Q: The target is a SpoVT-AbrB domain-containing protein from Fictibacillus, and the binder is an antibody Fv.

Target: MKIEINKKYCNEKGYFYLPAVWREEFSLQSGQAVQFLVDGENIMISKNQNKPKKRIIGKRGMLTIPHHIRMKLNHKLYRIFILQMEEKILLTPIL

Starting design: VH: EVQLVESGGGLIQPGGSLRLSCAASGLTISDSGMSWVRQAPGKGLEWVSVLRLSGRKFYAGSVKGRFTISRDNSKNTLYLQMNSLRAEDTAVYYCAREGSWYDEVVWGQGTTVTVSS VL: DIQMTQSPSSLSASVGDRVTITCRASQSIGVALNWYQQKPGKAPKLLIYAANKLQSGVPSRFSGSGSGTDFTLTISSLQPEDFATYYCQQYMSPGVYTFGPGTKVDIK

Predicted complex (target, then binder):
Amino acid sequence: MKIEINKKYCNEKGYFYLPAVWREEFSLQSGQAVQFLVDGENIMISKNQNKPKKRIIGKRGMLTIPHHIRMKLNHKLYRIFILQMEEKILLTPIL
Amino acid sequence: EVQLVESGGGLIQPGGSLRLSCAASGLTISDSGMSWVRQAPGKGLEWVSVLRLSGRKFYAGSVKGRFTISRDNSKNTLYLQMNSLRAEDTAVYYCAREGSWYDEVVWGQGTTVTVSS
Amino acid sequence: DIQMTQSPSSLSASVGDRVTITCRASQSIGVALNWYQQKPGKAPKLLIYAANKLQSGVPSRFSGSGSGTDFTLTISSLQPEDFATYYCQQYMSPGVYTFGPGTKVDIK
């Protein structure tokens, strides 16, 4: 089961806000750590499982994309999907 | 070919226990969200339980505390342990692989549980 | 839990008719709604996901609309193979995926 949220990720800004309902469901409140996996042109975001390169969720659910990932991305805008069964967030480019 | 085959249904008295199995082929159950859905005779669909990839388990209120969803990865099999069975648990029980980013939903054929004196 | 209702509970229609089925959620579910078709003795078949997105292999005469609490499944021109029971299902709740009670579509 997947849900596209109404906002897009802009790679020039380097961040987006995760809605409160999904922060609650995935236990990703402010102060929790997330990890990133680059899969082709996509970015998969999940709860950190003790990986060293992580980001902390900010106020109002702000997720900042690491600079080294942003530099690898070839697109300006990304769709944001909630993957309920995986408990992950997926960014996929708008072509 | 992706296939789900349920088994373990049968006739049981109220208060009894039964374990349903859902054997998967063409998919690895540990890589998928898995659900149980039931349908009483002549009635609608009722979601029963889900097991997420993380191992988190969720249950409908009507079965919480009596039913347990689980999996055995070595056998590629999903289970539903049903305890303290009641007449209202009489149904066809389906297992389903939930849809994901890469894969579409798949349903089994169902197995029938009858709880009667 | 989010409660789901459907209207009507049953209907009779002729081949070629336009059929409209509604589904209501007790609270907003955004667009987190599936539509299923079920024929007697068969497992359910997914028709529509995300309220309005057609599942692969489903005929274009099926369409979905709505968001929030009110949703509609439309069959633009009913075919003989469309006589079945139709269920909505919400998937917005944390770990709970409630079905509607169903709408039976019978031949007139």

How does the starting design sit on the target?

A: The structures and binding changes described here are all computational predictions, not experimental observations. Numbering runs sequentially along each chain, without an antibody scheme.

Target M85 lies among heavy V50, R52, L53 and E98 and light Y97. In CDR-H2, heavy R52 forms salt bridges with target E25 and E87, and heavy R56 also pairs with E87. In CDR-H3, heavy W101 rests on target K2, F81, L83, L90 and T92, while light Y91 covers target M1 and I3.

Q: Taking that as the parent sequence, what does heavy R52Y + light A32F + light P94Y do?

A: Predicted affinity is far lower. Tyrosine removes the charge that heavy R52 offers to target E25 and E87, and the light edits add rings where smaller residues meet target I3 and E25. No reliable pose emerges, so lost charge pairing and crowding are only possible causes.

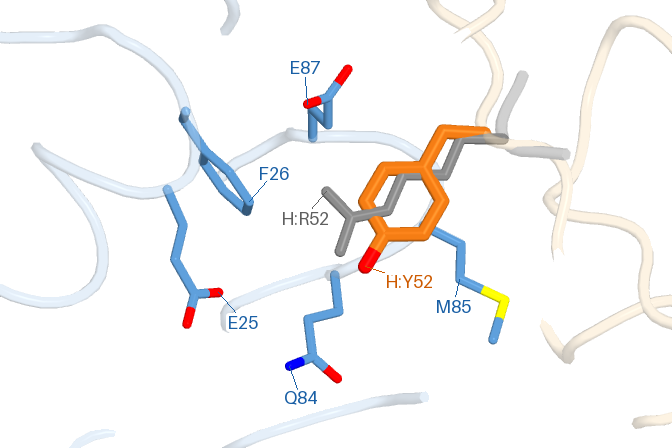
Heavy R52Y near target E25, M85 and E87, with the old side chain gray, the new one orange and target residues blue. These views use one predicted model apiece and draw its polar contacts as dashes; the description keeps to bonds found in a majority of the models.

Q: What about heavy L53Y + heavy W101L + light S93L?

A: This round also gives far lower predicted affinity. In the parent sequence, heavy L53 lies against target M85 and E86, and light S93 grazes target E25. Leucine at heavy 101 may cover the hydrophobic patch around target L83 and L90 less well than tryptophan, but the variant's placement is uncertain and no edit is isolated.

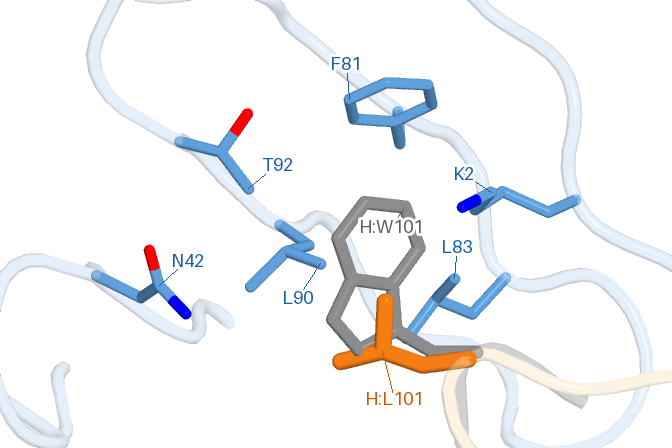
Heavy W101L beside target F81, L83 and L90.

Q: And heavy L53E + light Y91L?

A: Predicted affinity comes out lower. Both positions keep their backbone hydrogen bonds, but heavy E53 stops packing against target M85, and light L91 keeps target M1 while losing I3. New contacts elsewhere, including light M92 with target V21, apparently do not compensate. Glutamate may also be unwelcome beside target E86.

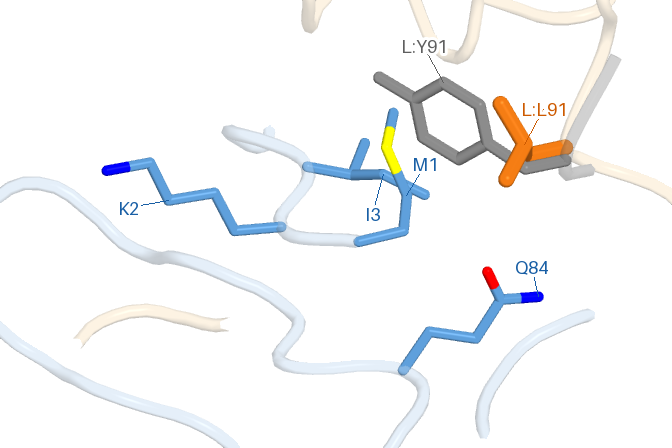
Light Y91L with target M1, I3 and Q84.

Q: How does heavy V50P fare alone?

A: It leaves predicted affinity far lower. The valine touches target M85, and the variant has no dependable pose. Proline restricts the backbone and lacks an amide hydrogen, so it may distort the start of CDR-H2.

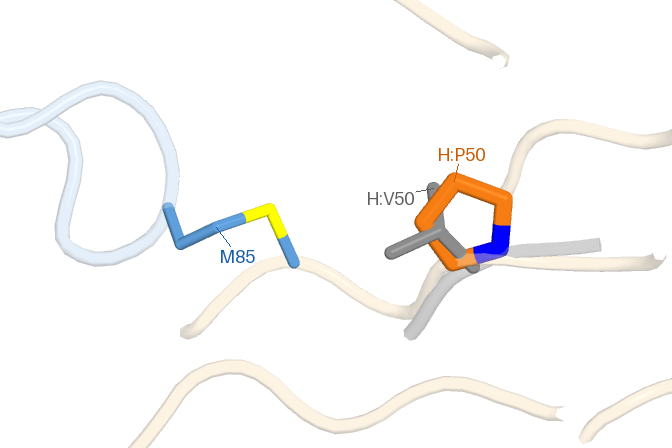
Heavy V50P next to target M85.

Q: What happens with heavy G33W?

A: Predicted affinity is much lower. This CDR-H1 glycine only brushes target M85. There may be no room for an indole ring, though the new contacts cannot be established.

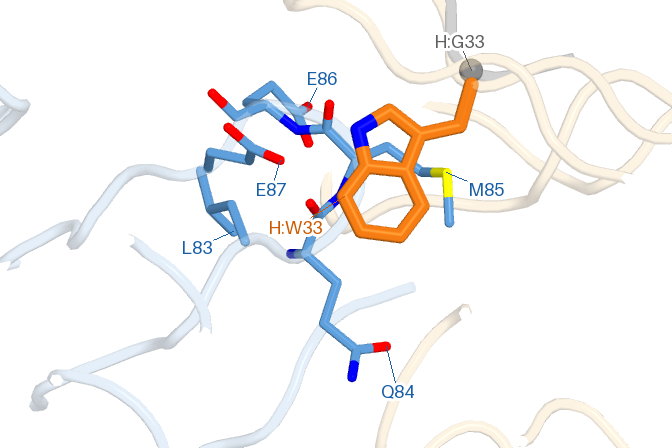
Heavy G33W overlaid on the parent pose, near target Q84, M85 and E86.

Q: What of light A32D + S93Y + G95M?

A: Together they make predicted affinity far lower. Light A32, in CDR-L1, originally meets target I3, while light S93 and G95 skim target E25. A charge beside isoleucine or extra bulk in CDR-L3 could be responsible, but there is no trustworthy pose to check.

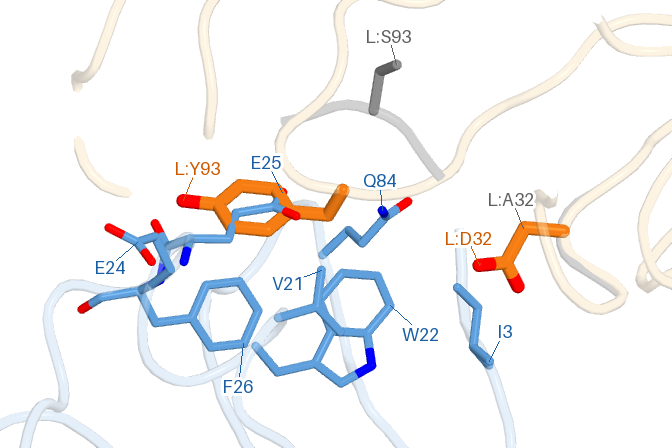
Light S93Y and A32D overlaid on the parent pose, with target I3, W22 and E25.

Q: How about heavy R52I + W101D?

A: Again, predicted affinity is far lower. Isoleucine cannot replace the salt bridges to target E25 and E87, and aspartate brings charge to the hydrophobic patch at target L83 and L90. Either mismatch is plausible, although the variant cannot be placed with confidence.

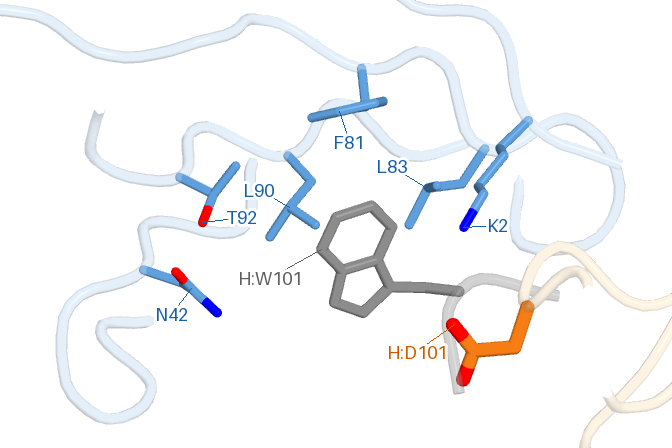
Heavy W101D overlaid on the parent pose, by target F81, L83 and L90.

Q: And heavy R52Q + heavy R56K + light Y97W?

A: The result is much lower predicted affinity. Both arginines originally pair with target E87, and light Y97 touches target M1 and M85. Glutamine is neutral, lysine has less hydrogen-bonding reach, and tryptophan needs more space. With the pose unresolved, any of these could matter.

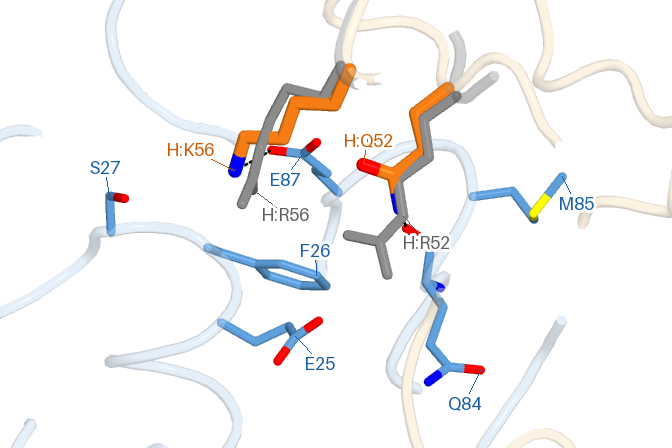
Heavy R52Q and R56K with target E25, S27 and E87.

Q: What does light Y91R + Y97D give?

A: Predicted affinity ends up far lower. These CDR-L3 tyrosines together cover target M1, I3 and M85. Charged replacements probably suit that nonpolar surface poorly, though no clear arrangement is predicted.

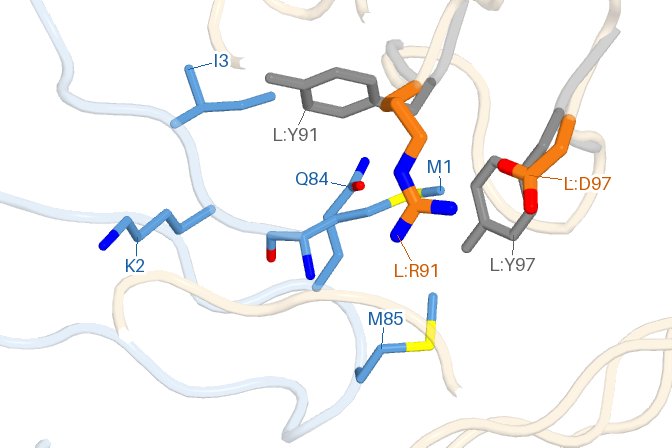
Light Y91R and Y97D overlaid on the parent pose, near target M1, I3 and M85.

Q: What about heavy D103N + light G95R?

A: Predicted affinity is higher, and both edits enter the parent sequence. Where glycine hardly reached target E25, light R95 lies against it and forms a salt bridge. Heavy 103 has no persistent contact before or after, while the backbone of heavy W101 gains a hydrogen bond to target E86. The salt bridge is an appealing explanation, but removing a negative charge near an acidic site could also help.

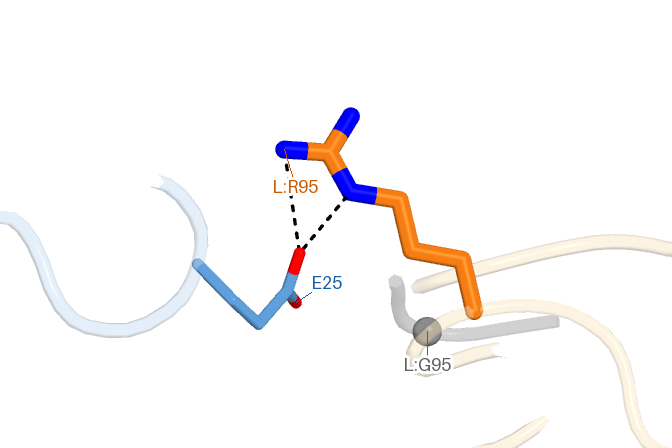
Light G95R beside target E25.

Q: How does heavy R52K + S100W compare?

A: Its predicted affinity is lower than that of the new parent sequence. Heavy K52 touches target M85 and E87 but loses the salt bridges, suggesting that charge alone is insufficient. Heavy W100 reaches target M44, L83, E86 and L90, where serine made little contact, but heavy W101 loses target K2 and L83. The adjacent rings may compete for one surface.

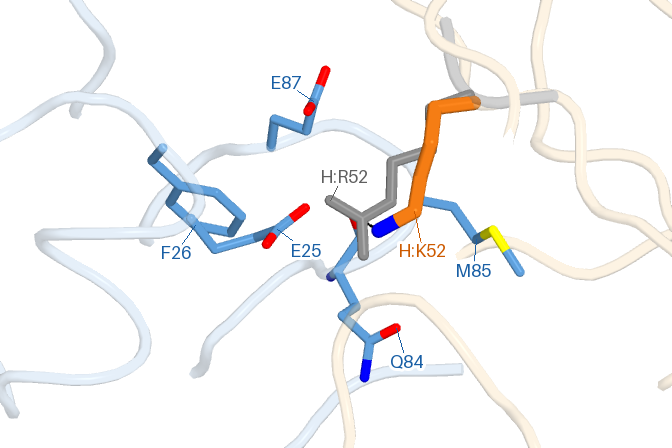
Heavy R52K with target E25, M85 and E87.

Q: And light M92F?

A: This gives higher predicted affinity and is carried forward. The contacts do not explain why: methionine rests against target I3, whereas phenylalanine only grazes I3 and W22, and heavy W101 loses its backbone hydrogen bond to target E86.

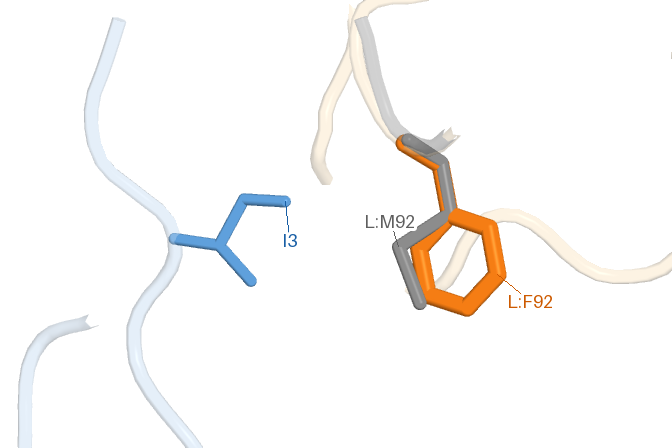
Light M92F near target I3.

Q: What comes of heavy S54P + heavy W101Y + light Y91F?

A: Predicted affinity is far lower. Heavy P54 trades a hydrogen bond to target E87 for packing against E86 and E87. Heavy Y101 keeps target K2, L83 and L90 but loses T92. Light F91 still covers target M1 and I3 but loses the backbone hydrogen bond to Q84. The heavy R56 salt bridge to target E25 also goes, as do the contacts of heavy Y102 with target D39 and light A32 with target I3, suggesting a broader shift.

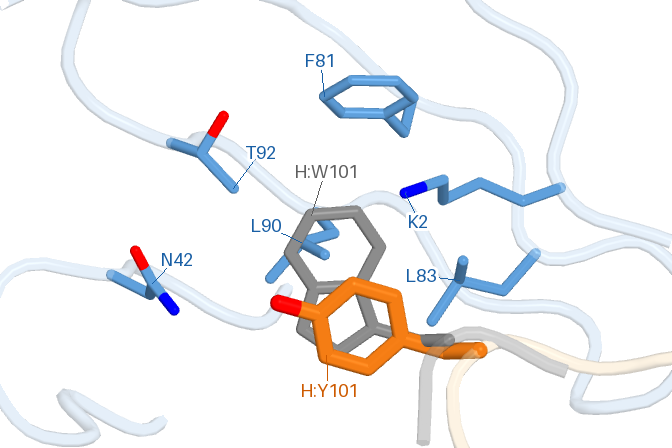
Heavy W101Y with target K2, L83, L90 and T92.

Q: What about heavy S54P + G99S + W101Y?

A: Here predicted affinity is higher, and all three edits join the parent sequence. Heavy P54 makes the same trade as before. Heavy S99 gives up glycine's backbone hydrogen bond to target M1 and just brushes E86. Heavy Y101 now lies on target M44, L83 and L90, with its backbone bonded to K2 and E86. Heavy E98 gains a hydrogen bond to the backbone of target M1, and heavy R56 gains one to target S27 while losing its salt bridge to E25.

This round differs from the previous one only in having heavy G99S and retaining light Y91. CDR-H3 may settle differently with serine, the tyrosine hydroxyl may matter, or both.

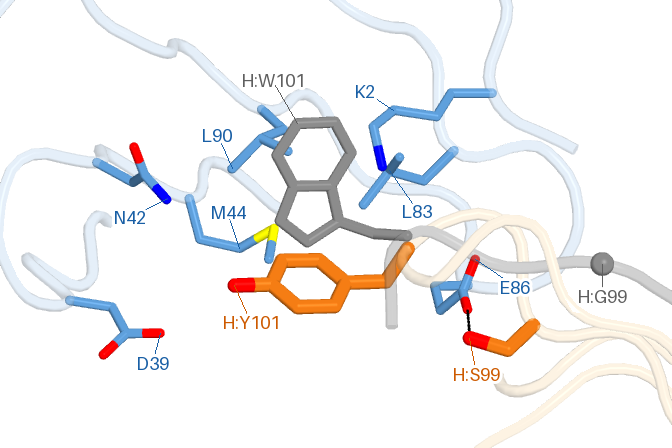
Heavy W101Y and G99S with target K2, M44, L83, E86 and L90.

Q: How does heavy R56L + Y101G do?

A: Much lower predicted affinity follows. Heavy L56 scarcely reaches target E87, losing that salt bridge and the hydrogen bonds to E25 and S27. Heavy G101 has no ring to cover target M44, L83 and L90, and its backbone bonds disappear too. Both losses probably contribute.

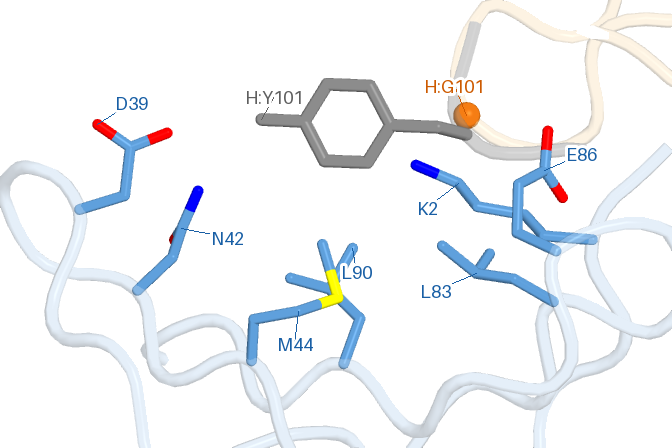
Heavy Y101G beside target M44, L83 and L90.

Q: And heavy G33S + S100F?

A: Predicted affinity is far lower with this pair. Heavy S33 gains packing and a hydrogen bond with target M85. However, heavy S100 had hydrogen bonds to target M1, K2, M85 and E86, and phenylalanine merely rests against L83 and E86. Heavy Y101 also loses its bond to target K2 and its packing on M44. Disruption of that polar network is the likely cost, though the edits are not separated.

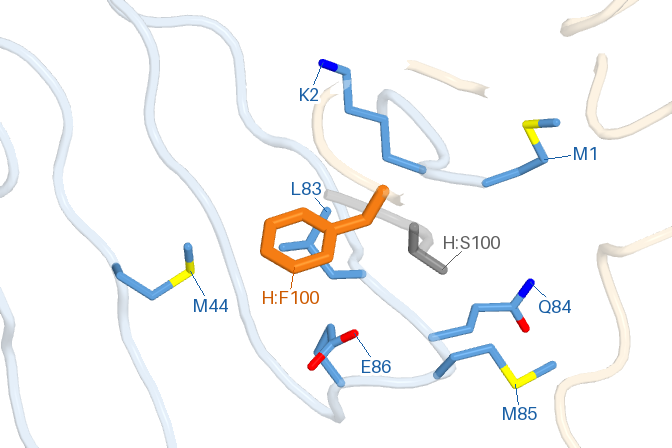
Heavy S100F among target M1, K2, L83, M85 and E86.

Q: Which design is best overall?

A: It carries heavy S54P + G99S + W101Y + D103N and light M92F + G95R. Its predicted affinity is far higher than the starting design's, and its interface is modelled with confidence.

Final design: VH: EVQLVESGGGLIQPGGSLRLSCAASGLTISDSGMSWVRQAPGKGLEWVSVLRLPGRKFYAGSVKGRFTISRDNSKNTLYLQMNSLRAEDTAVYYCARESSYYNEVVWGQGTTVTVSS VL: DIQMTQSPSSLSASVGDRVTITCRASQSIGVALNWYQQKPGKAPKLLIYAANKLQSGVPSRFSGSGSGTDFTLTISSLQPEDFATYYCQQYFSPRVYTFGPGTKVDIK

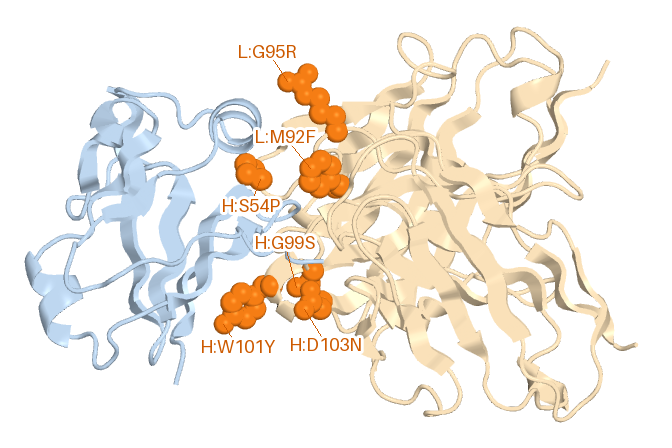
The whole final complex, with the target pale blue, the binder pale orange and side chains that differ from the start as orange spheres.

Q: What does this target want from a binder?

A: The predictions favor arginines at heavy 52, heavy 56 and light 95, facing target E25 and E87. They favor nonpolar or aromatic cover for target M1, I3 and M85, supplied by heavy V50 and light A32, Y91 and Y97, and a ring at heavy 101 over target L83 and L90. In the final CDR-H3, polar heavy E98, S100 and N103 hydrogen-bond to the target's N-terminal backbone. Phenylalanine is favored at light 92, for unclear reasons.

They argue against proline at heavy 50 and tryptophan at heavy 33. Less directly, since those edits come in combinations, they also argue against replacing the CDR-H2 arginines, putting a large ring at heavy 100, removing the ring at heavy 101, or placing charges against the target's hydrophobic surfaces.